A glutamate sits on a helix of the excisionase from Comamonas, its negative charge next to a patch of isoleucines in a site otherwise rich in arginine and lysine. This protein is our target, and the binder is an 80-residue minibinder with three helices and an acidic tail. All structures and outcomes here are computed predictions, and none has been checked by experiment.

Target sequence: MSSIELEAPQPVYLAADRYVTIRVYSAISGFTIKAIQRKIESGVWIQKREWVRAPDGHIFIDREGVQQWLTRGV

Starting binder: SEELALILRFETAMRNLRAAKGTPAQDAAWNELMAVKREMRAKLSKAGKKLAKKVMKKQKSVFAAYWGPDYDDDDFDDDQ

Predicted starting complex, target first:
Amino acid sequence: MSSIELEAPQPVYLAADRYVTIRVYSAISGFTIKAIQRKIESGVWIQKREWVRAPDGHIFIDREGVQQWLTRGV
Amino acid sequence: SEELALILRFETAMRNLRAAKGTPAQDAAWNELMAVKREMRAKLSKAGKKLAKKVMKKQKSVFAAYWGPDYDDDDFDDDQ
């Protein structure tokens, strides 16, 4: 009955982050890690559209970018 | 051979990407490696792909440095 359970402080609700690691995105999306890697390596997903590089070189998936890719811009 | 030259280019691209980490050159090195990998997938024979896997395994630290712990190193399977 309290809305506290739905508030952002719960750890699982860090999924509100726009940018997630490949492992997290695989876990929440149904794409395998291999499938995500292949989309990045093939250029189907484009840097700064579906994924970005952190300053240390690590890759993060842009969840909003992938959603736009799936819907082809609505 | 053309396959061996491409695999050498792959090894060089991985070495360059490792050296470029955290510098302005890393995006260019990344793009070159991705281009080489796409060419290899299109052109390498099965024997060439096996050699490429051996070369890639020797450079696993490069992939971990950029892909992080999520990297799946099962590249150059014929049908993935």
């Amino acid at each position: 009955m309290s809305s506290i359970e739905l508030e952002a402080p719960q750890p699982v609700y860090l999924a509100a982050d726009r940018y997630v690691t490949i492992r997290v995105y695989s876990a929440i999306s149904g794409f395998t890690i291999k499938a995500i890697q292949r989309k990045i390596e093939s250029g189907v997903w484009i840097q700064k559209r579906e994924w970005v590089r952190a300053p240390d070189g690590h890759i993060f998936i842009d969840r909003e970018g992938v959603q736009q890719w799936l819907t082809r811009g609505v | 051979s053309e396959e061996l030259a491409l695999i050498l280019r792959f090894e060089t691209a991985m070495r360059n990407l490792r050296a470029a980490k955290g510098t302005p050159a890393q995006d260019a090195a990344w793009n070159e490696l991705m281009a080489v990998k796409r060419e290899m997938r299109a052109k390498l024979s099965k024997a060439g792909k096996k050699l490429a896997k051996k070369v890639m395994k020797k450079q696993k630290s490069v992939f971990a440095a950029y892909w992080g712990p999520d990297y799946d190193d099962d590249d150059f399977d014929d049908d993935q």

The glutamate is target Glu41. At the start, the binder's second helix meets it with Met34, Lys37 and Arg38, and the third helix with Trp67. Each variant is made from the template, the best design so far, and compared with it. Residues belong to the binder unless marked as the target's.

## Variant 1: position 75

Mutating aspartate 75 to serine, in the tail, leaves the score about level. Asp75 forms a salt bridge with target Lys34 but lies near the like charge of target Glu41. Serine hydrogen-bonds to that glutamate, while Asp72 takes over the salt bridge. Asp73 now approaches the glutamate, however, so the repulsion may simply have moved. The template is unchanged.

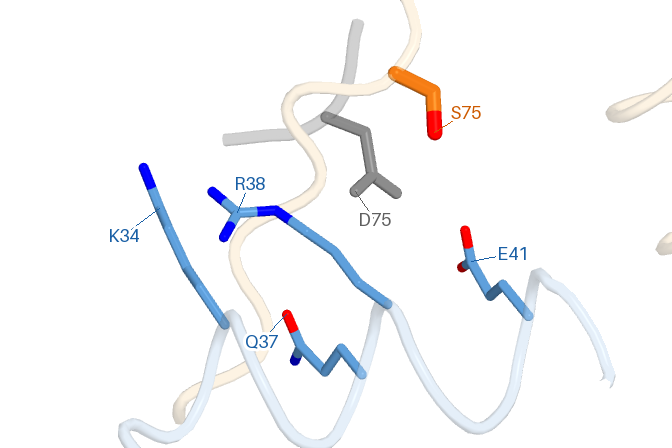
Aspartate 75 to serine, with the old side chain gray, the new one orange, and target Lys34, Gln37, Arg38 and Glu41 blue. Only one of the repeated predictions is pictured each time, with dashes for its possible hydrogen bonds; the discussion ignores those that don't recur across predictions.

## Variant 2: positions 34, 65, 66 and 75

This variant combines methionine 34 to glutamine, alanine 65 to asparagine, tyrosine 66 to leucine and aspartate 75 to glutamine. It is inferior by the score and is dropped. In the template, Met34 rests against target Glu41, and the backbone of Tyr66 hydrogen-bonds to that of target Ile59. The variant cannot be placed reliably on the target, so we cannot tell which contacts survive or which mutation is responsible.

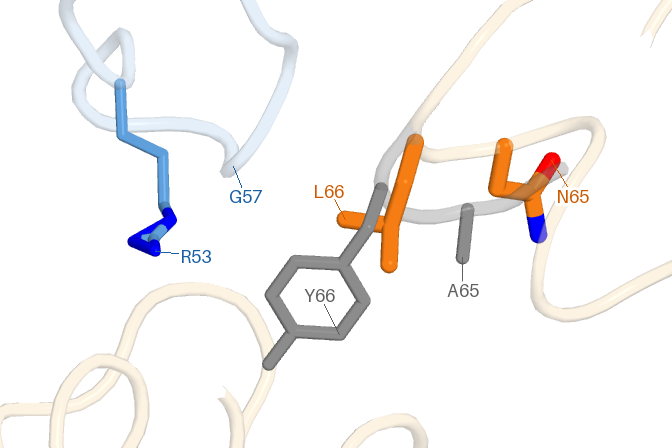
Tyrosine 66 to leucine and alanine 65 to asparagine, with target Arg53 and Gly57.

## Variant 3: position 80

Glutamine 80 to tryptophan makes little difference to the score. The terminal glutamine only grazes target Lys34 and Arg38, and tryptophan finds no lasting contact. A large ring probably offers little on a chain end that is free to move. Gln80 stays.

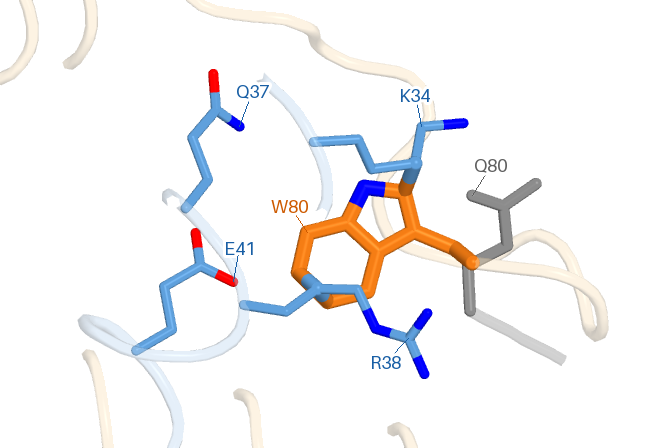
Glutamine 80 to tryptophan, with target Lys34, Gln37, Arg38 and Glu41.

## Variant 4: position 65

With alanine 65 to glycine, in the third helix, the design roughly ties with the template. Alanine brushes target Asp56 and His58, and glycine is just as loosely engaged with these and target Gly57. The methyl group seems to contribute little, and the mutation is not kept.

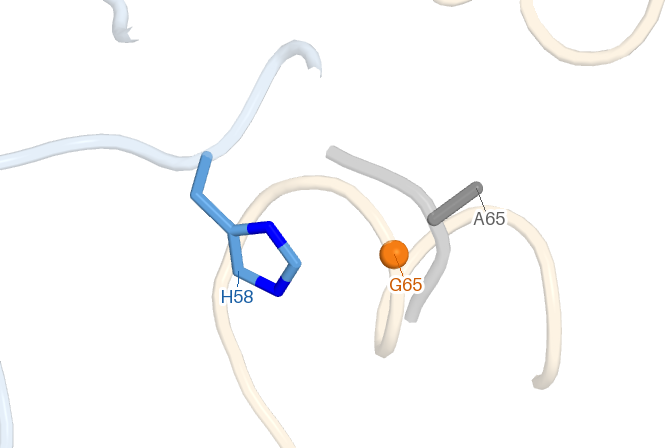
Alanine 65 to glycine, with target His58.

## Variant 5: positions 21, 30, 67 and 75

Lysine 21 to glutamate, tryptophan 30 to methionine, tryptophan 67 to phenylalanine and aspartate 75 to lysine come together. By the score the result is inferior, and the template stands.

Trp30 covers target Trp51, Arg53 and Ile59, while Trp67 lies among target Ile22, Gln37, Ile40, Glu41 and Ile59. Smaller side chains may fill these surfaces less well. The charge reversals could also set Glu21 against target Asp56 and Lys75 against target Lys34. With no dependable model of the complex, these remain possibilities.

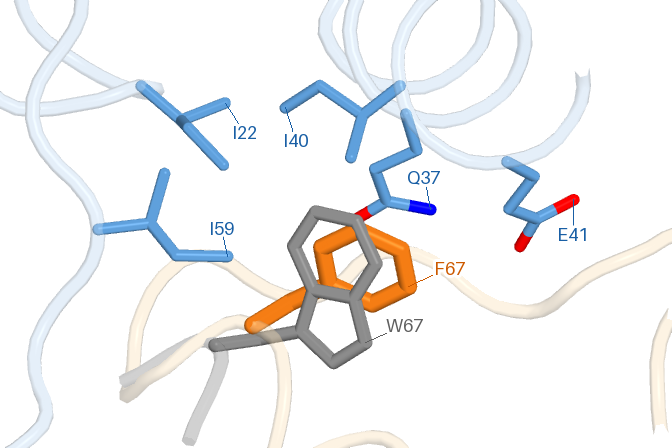
Tryptophan 67 to phenylalanine, with target Ile22, Gln37, Ile40, Glu41 and Ile59.

## Variant 6: positions 26, 27, 37 and 74

Here the mutations are glutamine 26 to leucine, aspartate 27 to asparagine, lysine 37 to arginine and aspartate 74 to glutamate. The set is inferior by the score and is discarded. In the template, Gln26 leans on target Arg53, Asp27 forms a salt bridge with that arginine, and Lys37 pairs with target Glu41. Neutral asparagine cannot keep an ion pair, which is a plausible cost, but the variant's placement is uncertain and no mutation is isolated.

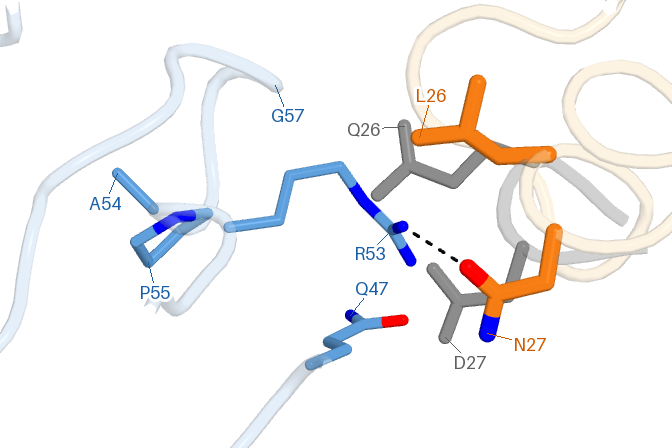
Aspartate 27 to asparagine and glutamine 26 to leucine, with target Gln47, Arg53, Ala54, Pro55 and Gly57.

## Variant 7: position 72

Aspartate 72 to glutamate is superior by the score and enters the template. Both residues lie against target Lys34 and hydrogen-bond through their backbone to target Gln37, but glutamate, one methylene longer, also reaches target Ile33. Further along the tail, target Arg38 gains a salt bridge from Asp74 and a hydrogen bond with the backbone of Asp77. Asp74 also replaces Asp75 as the acid near target Glu41. The benefit probably reflects both the longer reach and the resettled tail.

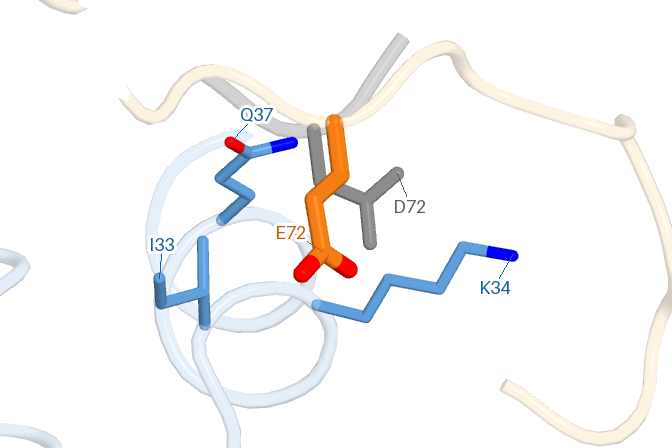
Aspartate 72 to glutamate, with target Ile33, Lys34 and Gln37.

## Variant 8: positions 37 and 72

Pairing lysine 37 to tyrosine with glutamate 72 to leucine gives a design far inferior by the score, so neither is kept. Lys37 offers a positive charge to target Glu41, and Glu72 a negative one beside target Lys34. Removing these complementary charges may explain the drop, although no trustworthy arrangement emerges to confirm it.

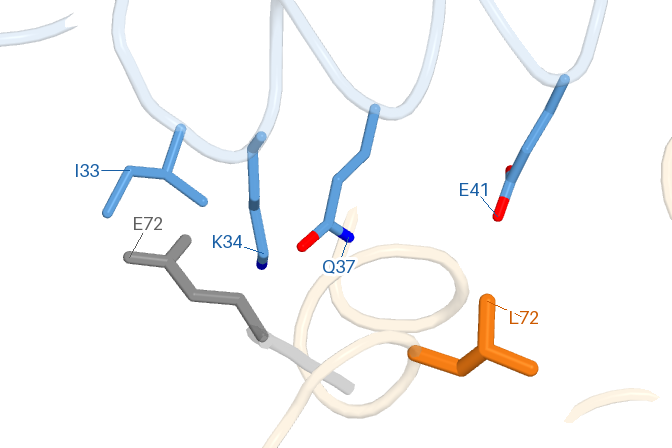
Glutamate 72 to leucine, overlaid on the template's pose, with target Ile33, Lys34, Gln37 and Glu41.

## Variant 9: positions 21, 66, 68 and 72

This variant carries lysine 21 to arginine, tyrosine 66 to arginine, glycine 68 to serine and glutamate 72 to aspartate. The score marks it as far inferior, and it is set aside. Its contacts are unresolved, but Tyr66 in the template touches target Arg53, where another arginine could be repelled. Serine may also restrict the loop at Gly68, and Asp72 undoes the gain of variant 7.

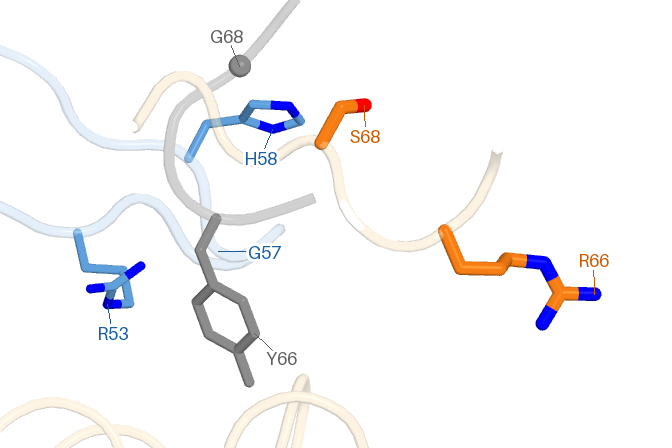
Tyrosine 66 to arginine and glycine 68 to serine, overlaid on the template's pose, with target Arg53, Gly57 and His58.

## Variant 10: position 67

Tryptophan 67 to tyrosine proves superior by the score and is carried forward. The smaller ring gives up target Ile40 but keeps target Ile22, Gln37, Glu41 and Ile59, and it adds a hydrogen bond to the glutamate. Tyrosine appears to suit this mixed surface, with a ring for the isoleucines and a hydroxyl for the carboxylate. New hydrogen bonds elsewhere may help too: Gln26 reaches the backbone of target Pro55, and Asp27 reaches target Gln47.

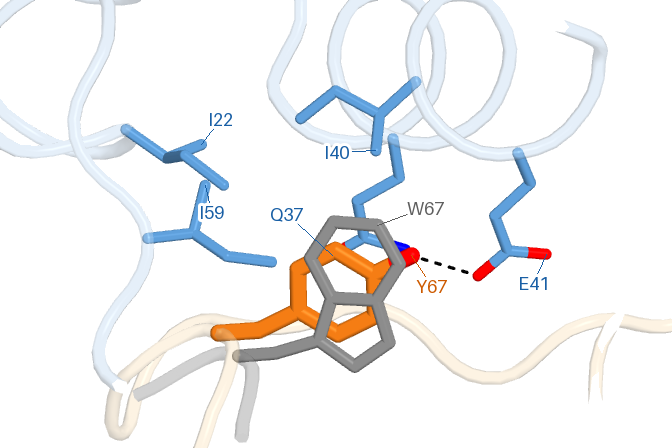
Tryptophan 67 to tyrosine, with target Ile22, Gln37, Ile40, Glu41 and Ile59.

## Variant 11: positions 26, 30, 65 and 75

Glutamine 26 to tyrosine, tryptophan 30 to glutamate, alanine 65 to serine and aspartate 75 to glutamate are together far inferior by the score. The template is retained. There, Gln26 hydrogen-bonds to the backbone of target Ala54 and Pro55, and Trp30 lies over target Arg53 and Ile59. Tyrosine is unlikely to reproduce the amide's bonds, and glutamate is a poor cover for an isoleucine. Both explanations are inferences, since the variant has no well-defined position on the target.

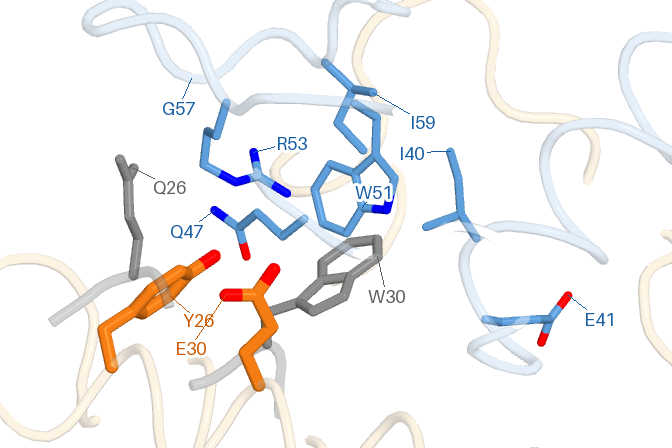
Glutamine 26 to tyrosine and tryptophan 30 to glutamate, with target residues including Trp51, Arg53 and Ile59.

## Variant 12: position 36

The score is essentially unmoved by valine 36 to isoleucine. Neither side chain, on the second helix, keeps in contact with the target, so the extra carbon presumably has nothing to engage. Val36 remains.

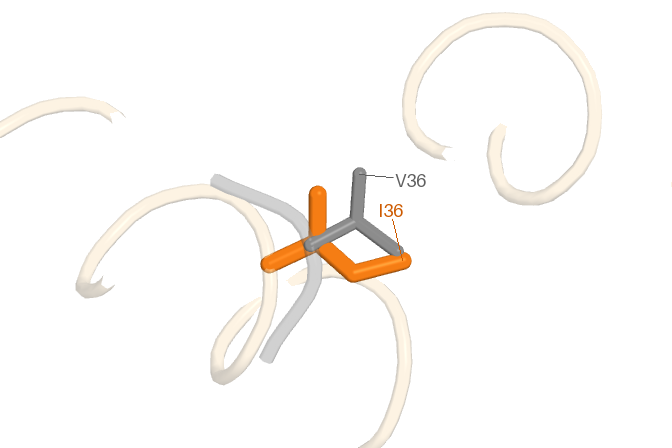
Valine 36 to isoleucine, with no target residue near enough to draw.

## Variant 13: position 27

On its own, aspartate 27 to serine is inferior by the score and is rejected. Aspartate has a salt bridge to target Arg53 and a hydrogen bond to target Gln47, whereas the short, neutral serine scarcely reaches the arginine. Neighbouring Gln26 also loses its bond to target Pro55. This single mutation suggests that the carboxylate helps anchor this end of the second helix.

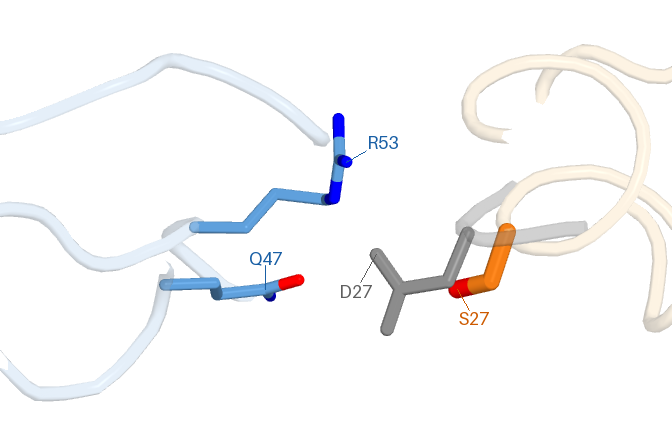
Aspartate 27 to serine, with target Gln47 and Arg53.

## Variant 14: positions 67 and 72

Tyrosine 67 to arginine comes with glutamate 72 to threonine, and by the score the pair is far inferior. Neither is adopted. The modelled complex is too uncertain to read, but arginine would bring a charge to target Ile22 and Ile59, which the nearby target Glu41 may not offset. Threonine, for its part, lacks glutamate's length and charge beside target Lys34.

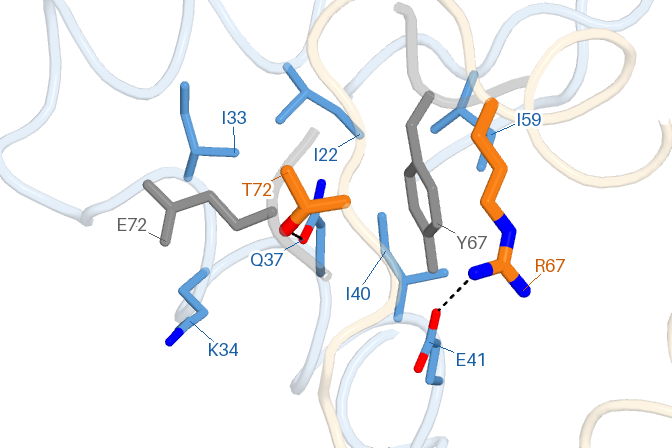
Tyrosine 67 to arginine and glutamate 72 to threonine, with target residues including Ile22, Lys34, Glu41 and Ile59.

## Variant 15: positions 3, 42, 61 and 63

This variant combines glutamate 3 to glutamine, alanine 42 to lysine, serine 61 to aspartate and phenylalanine 63 to methionine. It is superior by the score and becomes the template. None of the old residues has a lasting target contact, and of the new ones only Met63 skims target Glu41. Tyr71 settles against target Gln37, while Glu72 leaves target Lys34 and Asp75 loses a salt bridge to target Arg38. These contacts do not explain the gain, and no one mutation can be credited.

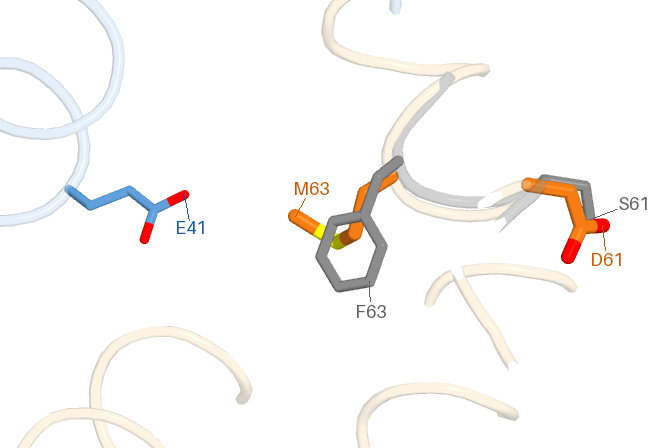
Phenylalanine 63 to methionine and serine 61 to aspartate, with target Glu41.

## Variant 16: positions 40 and 59

Methionine 40 to alanine with glutamine 59 to histidine yields a design superior by the score, and both are kept. Neither position holds a target contact before or after. In the tail, Glu72 returns to target Lys34, and Asp74 touches that lysine, pairs with target Arg38 and moves clear of target Glu41. Asp75 gives up its salt bridge to the lysine. The effect may be indirect, perhaps through the way the helices position the tail.

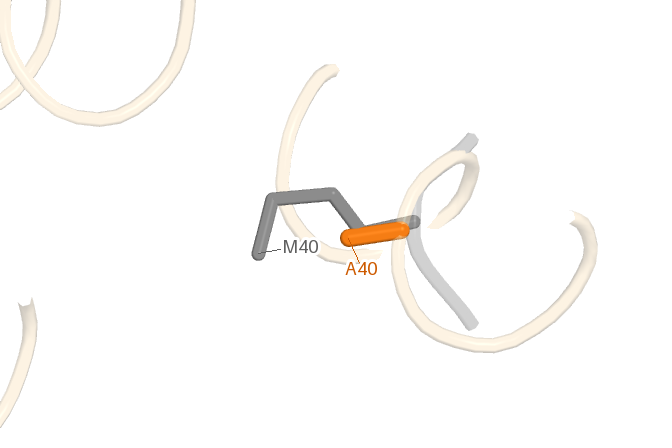
Methionine 40 to alanine, with no target residue near enough to draw.

## What the target wants

The best design is variant 16, far superior to the start by the score and with a confidently predicted interface. It carries Gln3, Ala40, Lys42, His59, Asp61, Met63, Tyr67 and Glu72.

Final binder: SEQLALILRFETAMRNLRAAKGTPAQDAAWNELMAVKREARKKLSKAGKKLAKKVMKKHKDVMAAYYGPDYEDDDFDDDQ

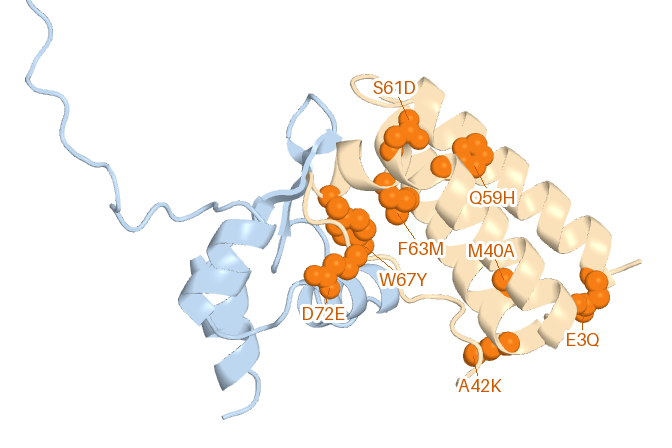
The whole final complex, with the target pale blue, the binder pale orange and the side chains that differ from the start as orange spheres.

At the centre, the predictions favor an aromatic ring with a hydrogen-bond donor at position 67, where tyrosine serves target Ile22, Ile59 and Glu41. Met34 and Lys37 also meet that glutamate, Trp30 covers target Arg53 and Ile59, and Gln26 and the backbone of Tyr66 bond to the target's backbone. These supporting residues are mutated only in groups, so their individual worth is less certain.

Toward the edges, the predictions favor acids near the target's basic residues: aspartate at 27 for target Arg53, and the longer glutamate at 72 along target Ile33 and Lys34. In the final model, Asp70 and Asp74 also pair with target Arg23 and Arg38, respectively.

The predictions argue against losing the charge at 27 and, more tentatively, against replacing the rings at 30, 66 or 67 with charged side chains or removing the charges at 37 and 72. The single mutations tried at 36, 65, 75 and 80 matter little, yet some combinations away from the interface are favored, so the helices behind the contacts deserve attention too.